Interviewer: The target is a bacterial polymerase nucleotidyl transferase domain-containing protein: MANPLLDIPPDHLQIVRYILQKHVPQYEVWAFGSRVKGTTKKYSDLDLCVISDSPLDFSIVGAMADDFSDSDLPWKVDIVDWATTSESFRKIIEHNKVVVQQRQI

The starting nanobody, numbered sequentially along its chain, is: QVQLVESGGGLVQPGGSLRLSCAASGSVDRRWLMGWYRQAPGKQRELVAHIDYYGLTNYADSVKGRFTISRDNAKNTVYLQMNSLKPEDTAVYYCNEFSKRRRGGSGYLYEFIESWGQGTQVTVSS

Modelled complex:
């Protein structure tokens, strides 16, 4: 069950989960940033981190970004991959995150 | 390249006040998190305070109620108002930033870049 502190309407969250499941079903995905911290503005970005072991394939990221752009979501979704994230920033993400997708094997 | 320039440090008596400023420059998509760390001689660098783009703050317990962090997004500047200063606040204070920037070539991925200033000395002399 996702942490209830994620500040996204349920219908929008369902869109996010659908797109993530379509493109990166094998990865755990975390939300972080303003929508987890409770300081959300109406159009604040959604920051997502894909918990990858190696840099994500450009074609996968591109297709996923196109789906987010074509969706009814009224704000931008910014994708960060874990594999290329520095250790110092990883600690920041880990401190205040919500799991939005569990890894599927 | 991100550059951070601190100012406002100096010598002050116990109970006094100082205001630190840190001006950020360089092309980024967003200065996502700005803050202050400090390091006293022989000690590890420690977080003093940080503030995100939307104004959410976090303070070390040792400074709560005495220090206030703020930012001016139009000026790309973060401030630390330090009141009721104590000798144990003596340290080099470093400005720190995590900025969000679109990765080159991809256009769809973001990266977070950590940057540090050169530091400014604060000395609280009894």
């Amino acid at each position: 069950m996702a942490n209830p502190l994620l500040d996204i309407p349920p219908d929008h969250l369902q869109i996010v989960r659908y797109i993530l499941q379509k493109h990166v079903p094998q990865y755990e995905v975390w939300a972080f940033g303003s929508r987890v911290k409770g300081t959300t503005k109406k159009y604040s970005d959604l920051d997502l981190c894909v918990i990858s072991d190696s840099p994500l394939d450009f074609s996968i990221v591109g297709a996923m970004a196109d789906d987010f752009s074509d969706s009814d979501l009224p704000w931008k979704v910014d994708i960060v991959d874990w594999a290329t994230t520095s250790e110092s920033f990883r600690k920041i993400i880990e401190h205040n995150k919500v799991v939005v997708q569990q890894r599927q094997i | 390249q991100v550059q951070l320039v601190e100012s406002g440090g100096g010598l002050v008596q116990p109970g006094g006040s100082l205001r630190l400023s840190c001006a950020a420059s360089g092309s980024v998509d967003r200065r996502w998190l700005m803050g202050w760390y400090r390091q006293a001689p022989g000690k590890q660098r420690e977080l003093v305070a940080h503030i995100d783009y939307y104004g959410l703050t976090n303070y070390a317990d040792s400074v709560k109620g005495r220090f206030t962090i703020s930012r001016d997004n139009a000026k790309n500047t973060v401030y630390l108002q330090m009141n009721s200063l104590k000798p144990e606040d003596t340290a080099v204070y470093y400005c720190n930033e995590f900025s969000k920037r679109r990765r080159g070539g991809s256009g769809y991925l973001y990266e977070f870049i950590e940057s540090w200033g050169q530091g400014t000395q604060v000395t609280v002399s009894s």

Designer: All structures and binding effects here come from prediction, not measurement.

Interviewer: What does W32E/D52S/Y110E do to binding?

Designer: Predicted binding becomes far weaker, with no reliable pose. W32 in CDR1 had packed against target F32, G33, F89 and I92 and hydrogen-bonded to D47. Binder D52 paired with target K37, and binder Y110 lay against target D78. Two aromatics become acids near an acidic surface and a salt bridge goes, so several causes are plausible.

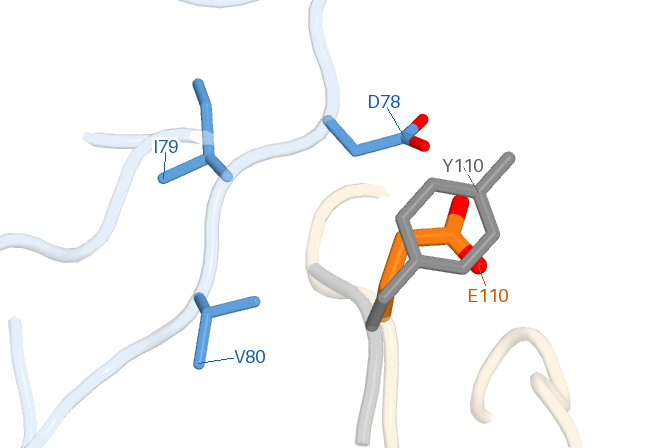
Y110E beside target D78, I79 and V80, with the old side chain gray, the new one orange and target residues blue. In every panel, a dashed line is a polar contact in that particular model; a bond that most other predictions lack is treated as absent in the text.

Interviewer: Evaluate L109D: better, worse or equivalent?

Designer: Worse, by prediction. This CDR3 leucine rested on target V61 and I79, whereas aspartate only grazes F58. Binder Y110 also loses its backbone hydrogen bond to target I79. A charge probably suits this hydrophobic patch poorly.

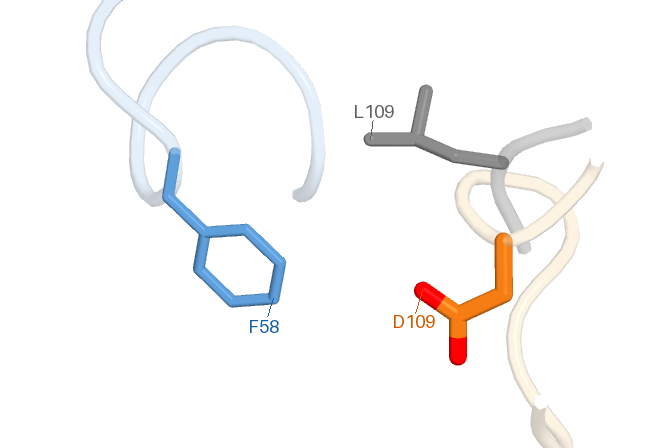
L109D near target F58, with the old binder laid onto the new pose.

Interviewer: How does Y54W/F98L/F112P fare against the incumbent, still the starting design?

Designer: It fares far worse in the model, and its placement is uncertain. Y54 in CDR2 had packed on target S34, K41 and S44. In CDR3, F98 covered target S88, F89 and I92, and F112 covered F32, V80 and F89. Removing both rings around target F89 may be costly, though the bulkier tryptophan could contribute.

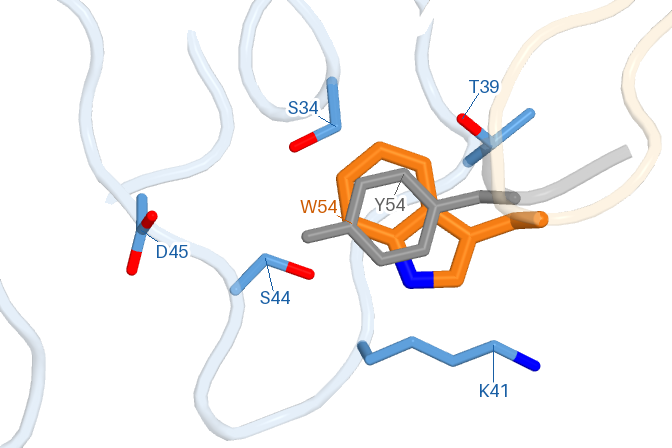
Y54W laid onto the earlier pose, beside target S34, T39, K41, S44 and D45.

Interviewer: What consequence does W32Y/Y108G have?

Designer: Binding is predicted to strengthen, making this the incumbent. Binder Y32 keeps only the contact with target F89. Position 108 gives up packing on target G62 and A65, but the glycine forms a backbone hydrogen bond with I79, and binder L109 now reaches target F58. Glycine may let CDR3 settle against the target's strand, outweighing the lost packing.

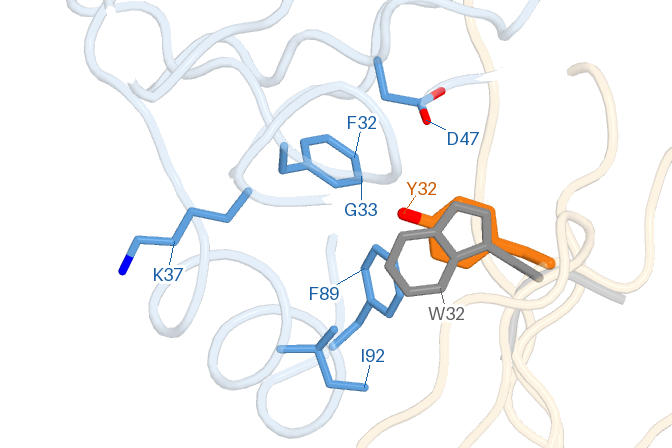
W32Y among target F32, G33, K37, D47, F89 and I92.

Interviewer: Is L109A better, worse or equivalent?

Designer: A worse binder, as modelled. Leucine touched target F58, V61 and I79; alanine reaches only V61. The pose shifts, and hydrogen bonds from binder G108 to target I79 and binder R103 to target T84 disappear. The patch seems to need bulk as well as hydrophobicity.

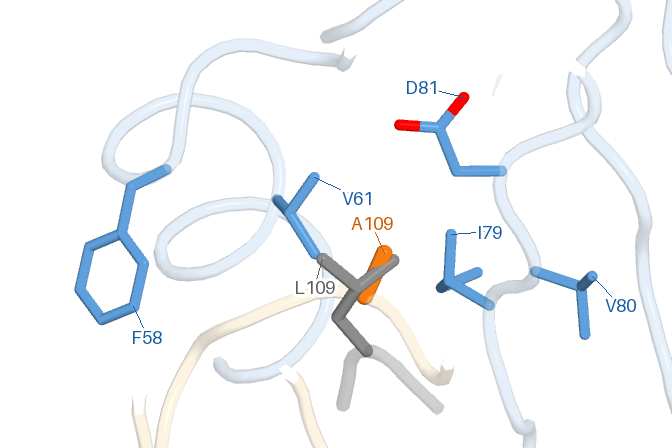
L109A with target F58, V61, I79, V80 and D81.

Interviewer: How does R103T/E114S compare with the incumbent?

Designer: The prediction is far worse, without a dependable pose. In CDR3, R103 had a salt bridge to target D81 and a hydrogen bond to T84, while E114 hydrogen-bonded to target S88. The shorter, neutral replacements probably cannot span those gaps, but their effects cannot be separated.

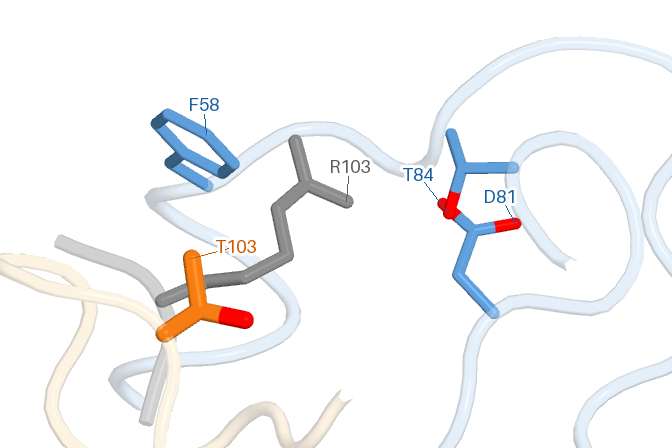
R103T near target F58, D81 and T84.

Interviewer: What happens to binding with G107R/Y110F?

Designer: Computed binding becomes stronger, and both edits are kept. Binder G107 only brushed the target helix at G62 and A65. Arginine packs on G62, hydrogen-bonds to its backbone and forms a salt bridge with D66. Binder F110 preserves the packing on target D78 and the backbone bond to I79. The new contacts point to arginine, although it is not tested alone.

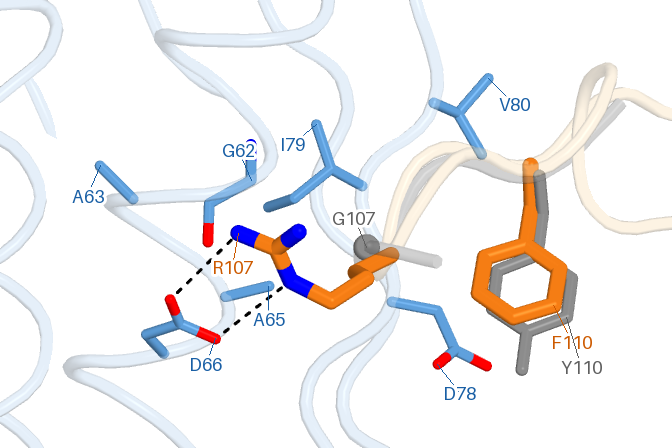
G107R and Y110F with target G62, A63, A65, D66, D78, I79 and V80.

Interviewer: How would you rate D52N/F98E?

Designer: A far worse binder by prediction, with no trustworthy pose. Asparagine removes the binder's charge opposite target K37, and glutamate puts a charge where a ring lay by target F89. Either could hurt.

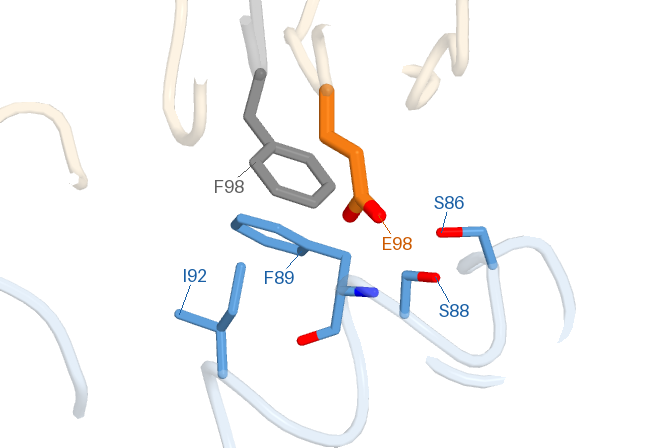
F98E beside target S86, S88, F89 and I92.

Interviewer: How does K100E/L109I fare?

Designer: Worse than the incumbent, in the model. K100 in CDR3 formed salt bridges with target D45, D47 and D78, and glutamate faces all three with like charge. Binder I109 keeps target V61 and touches D81, but loses F58 and I79. Repulsion is a likely cause, perhaps compounded by isoleucine's different branching.

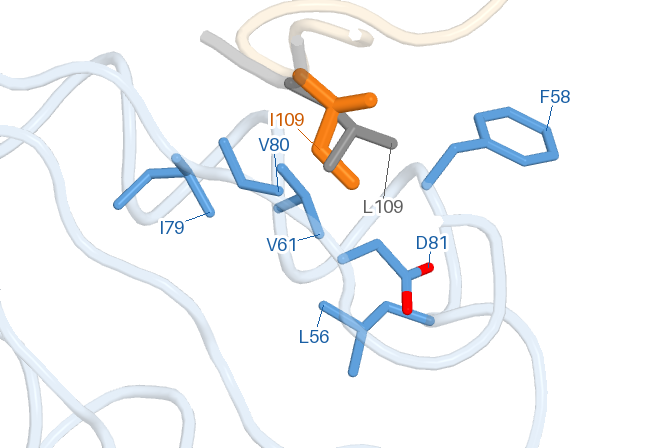
L109I among target L56, F58, V61, I79, V80 and D81.

Interviewer: What effect does S99R have?

Designer: Predicted binding strengthens, so it joins the incumbent. Neither serine nor arginine at this CDR3 position touches the target consistently, and the contacts do not explain the gain.

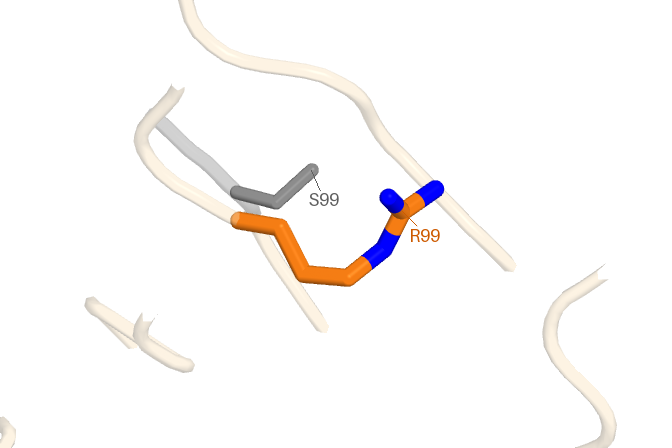
S99R, with no target residue close enough to be drawn.

Interviewer: Evaluate L56P/F98I.

Designer: It is expected to bind worse. In CDR2, proline trades leucine's contact with target K37 for T39. Binder I98 keeps target F89 but loses S88. New contacts appear elsewhere, including binder H50 on target I92, without making up the difference. Proline may strain its loop, or isoleucine may fit less well than a flat ring.

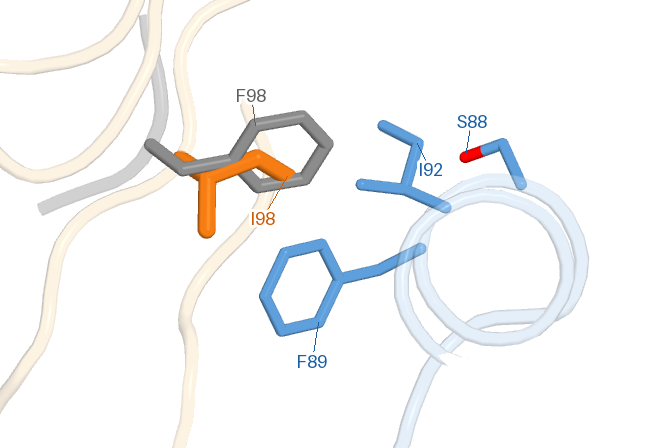
F98I against target S88, F89 and I92.

Interviewer: How does Y32W/L56G/I113V compare?

Designer: It fares better in the prediction and becomes the incumbent. The restored binder tryptophan adds packing on target F32 and G33 and a hydrogen bond to D47. Binder G56 only skims target K37 and T39, and position 113 has no lasting contact before or after. Tryptophan is the likeliest contributor, which suggests that the earlier W32Y/Y108G gain came from the glycine.

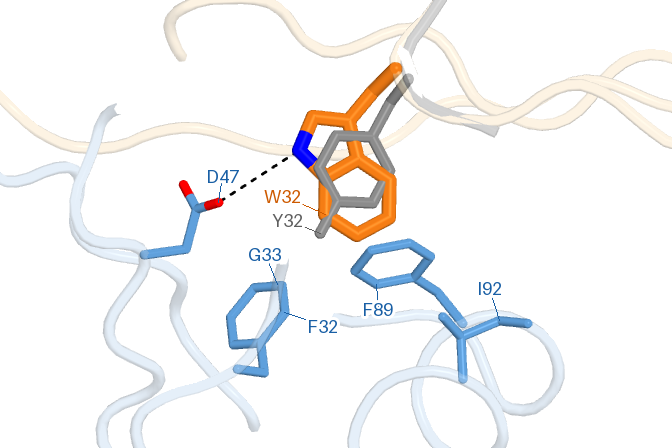
Y32W with target F32, G33, D47, F89 and I92.

Interviewer: What does H50Y/Y54G do to binding?

Designer: Modelled binding becomes far weaker, and the pose is unresolved. In CDR2, H50 only grazed target I92, and a larger tyrosine might crowd that spot. Glycine removes the binder ring that rested on target S34, K41 and S44.

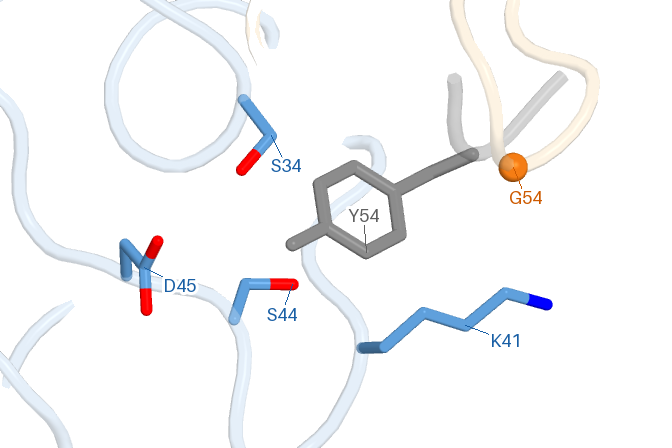
Y54G laid onto the earlier pose, near target S34, K41, S44 and D45.

Interviewer: Is Y54A/G104F/F112R better, worse or equivalent?

Designer: Far worse as predicted, again with no reliable placement. Binder position 54 loses its ring, and CDR3 position 104 gains bulk near target F58. Arginine replaces the binder phenylalanine that sat among target F32, V80 and F89, where a charge would probably be hard to bury. No single edit can be blamed.

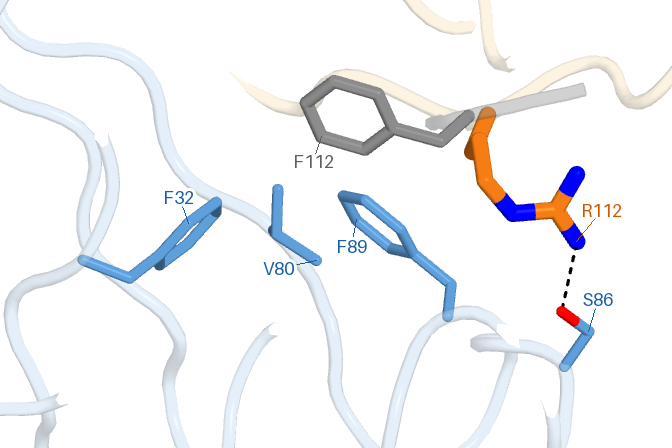
F112R among target F32, V80, S86 and F89.

Interviewer: How does S106T/R107V/G108Q fare against the incumbent?

Designer: Far worse, by computation. Binder position 106 moves from target F58 to V61. Binder V107 loses arginine's links to target G62 and D66, instead packing on D78 and bonding to the I79 backbone. Binder Q108 has no stable contact. CDR3 appears to slip along the strand, giving up its hold on D66.

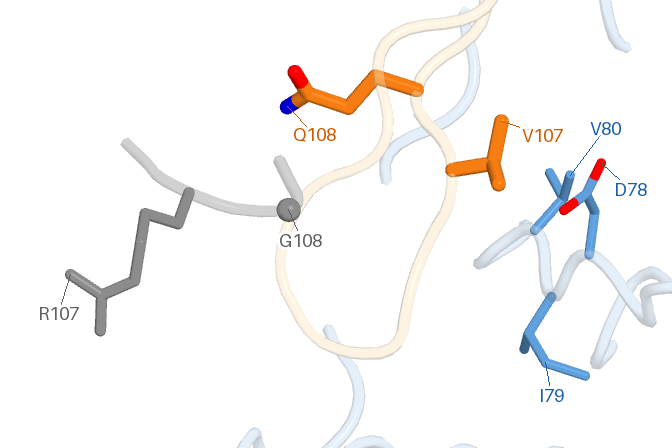
R107V and G108Q near target D78, I79 and V80, with the old binder laid onto the new pose.

Interviewer: What is the consequence of Y54F/G108Y/F110Y?

Designer: Binding is predicted to weaken greatly. Binder F54 keeps the same packing, and Y110 even adds a hydrogen bond to target K76. But binder Y108 exchanges the backbone bond to target I79 for packing on G62 and A65, while binder R107 loses G62. The tyrosine at 108 may be displacing that arginine. Binder R102 also comes near the like-charged target K76.

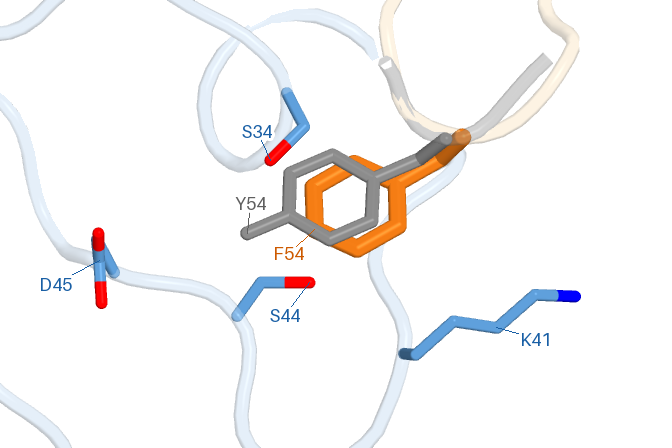
Y54F beside target S34, K41, S44 and D45.

Interviewer: Evaluate Y54G/S106Q/G108D.

Designer: A far worse binder, in the model. Binder G54 has no persistent contact, while Q106 still touches target F58. Binder D108 keeps the backbone bond to target I79 but brings negative charge near D78. Binder W32, R103 and R107 each lose a hydrogen bond. The missing ring and the repulsion could both matter.

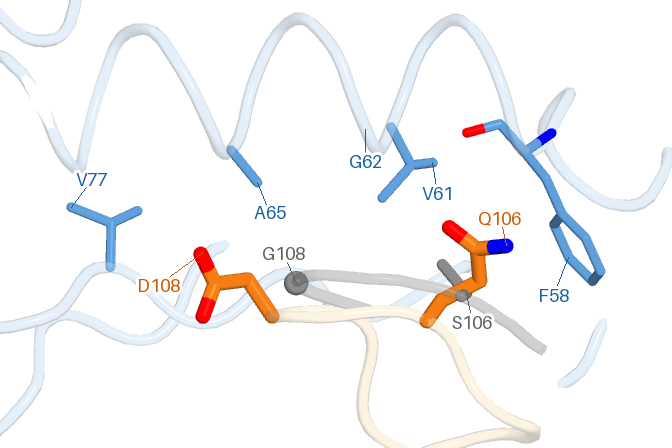
G108D and S106Q with target F58, V61, G62, A65 and V77.

Interviewer: How does D52E/G104E/F110H compare with the incumbent?

Designer: It fares about equally in the prediction, so the incumbent stays. Binder E52 keeps the salt bridge to target K37, adding packing on S34 and K37 and a hydrogen bond to T39. Position 104 still only grazes target F58, and binder H110 retains the contacts with target D78 and I79. Preserving the charge and the ring may suffice, though gains and losses could cancel.

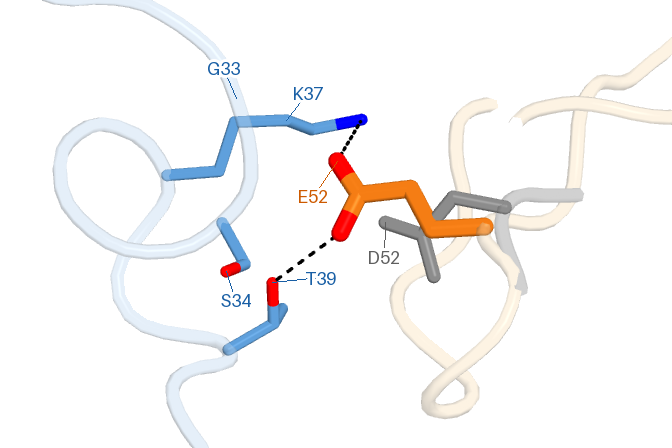
D52E with target G33, S34, K37 and T39.

Interviewer: Which design is best overall?

Designer: The one carrying L56G/S99R/G107R/Y108G/Y110F/I113V, with binder W32 restored. It is predicted to bind far better than the start, with a confidently modelled interface.

Its sequence is: QVQLVESGGGLVQPGGSLRLSCAASGSVDRRWLMGWYRQAPGKQRELVAHIDYYGGTNYADSVKGRFTISRDNAKNTVYLQMNSLKPEDTAVYYCNEFRKRRRGGSRGLFEFVESWGQGTQVTVSS

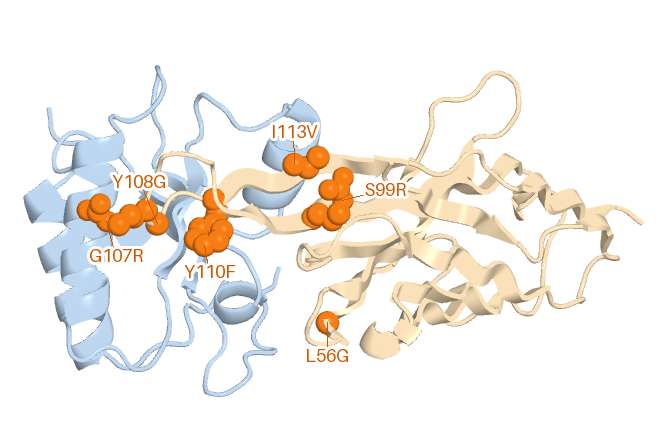
The final complex, with the target pale blue, the binder pale orange and side chains that differ from the start as orange spheres.

Interviewer: What does this target want from a binder?

Designer: The predictions favor aromatic cover around target F32, V80, F89 and I92, supplied by binder W32, F98 and F112, and leucine at binder 109 for target F58, V61 and I79. They favor Y54 against target S34, K41 and S44, and an acid at binder 52 facing target K37.

The target's acids call for positive partners: binder R30 for D45, K100 for D45, D47 and D78, and R107 for D66. Binder G108 and a ring-bearing residue at 110 pair through their backbones with target I79, while binder R103 and E114 hydrogen-bond to target T84 and S88. Arginine at binder 99 is favored without an evident contact.

The predictions argue against shrinking or charging binder 109 and, less firmly because those edits came in groups, against acids facing the aspartate cluster, side chains at binder 108, and stripping the rings from binder 54, 98 or 112.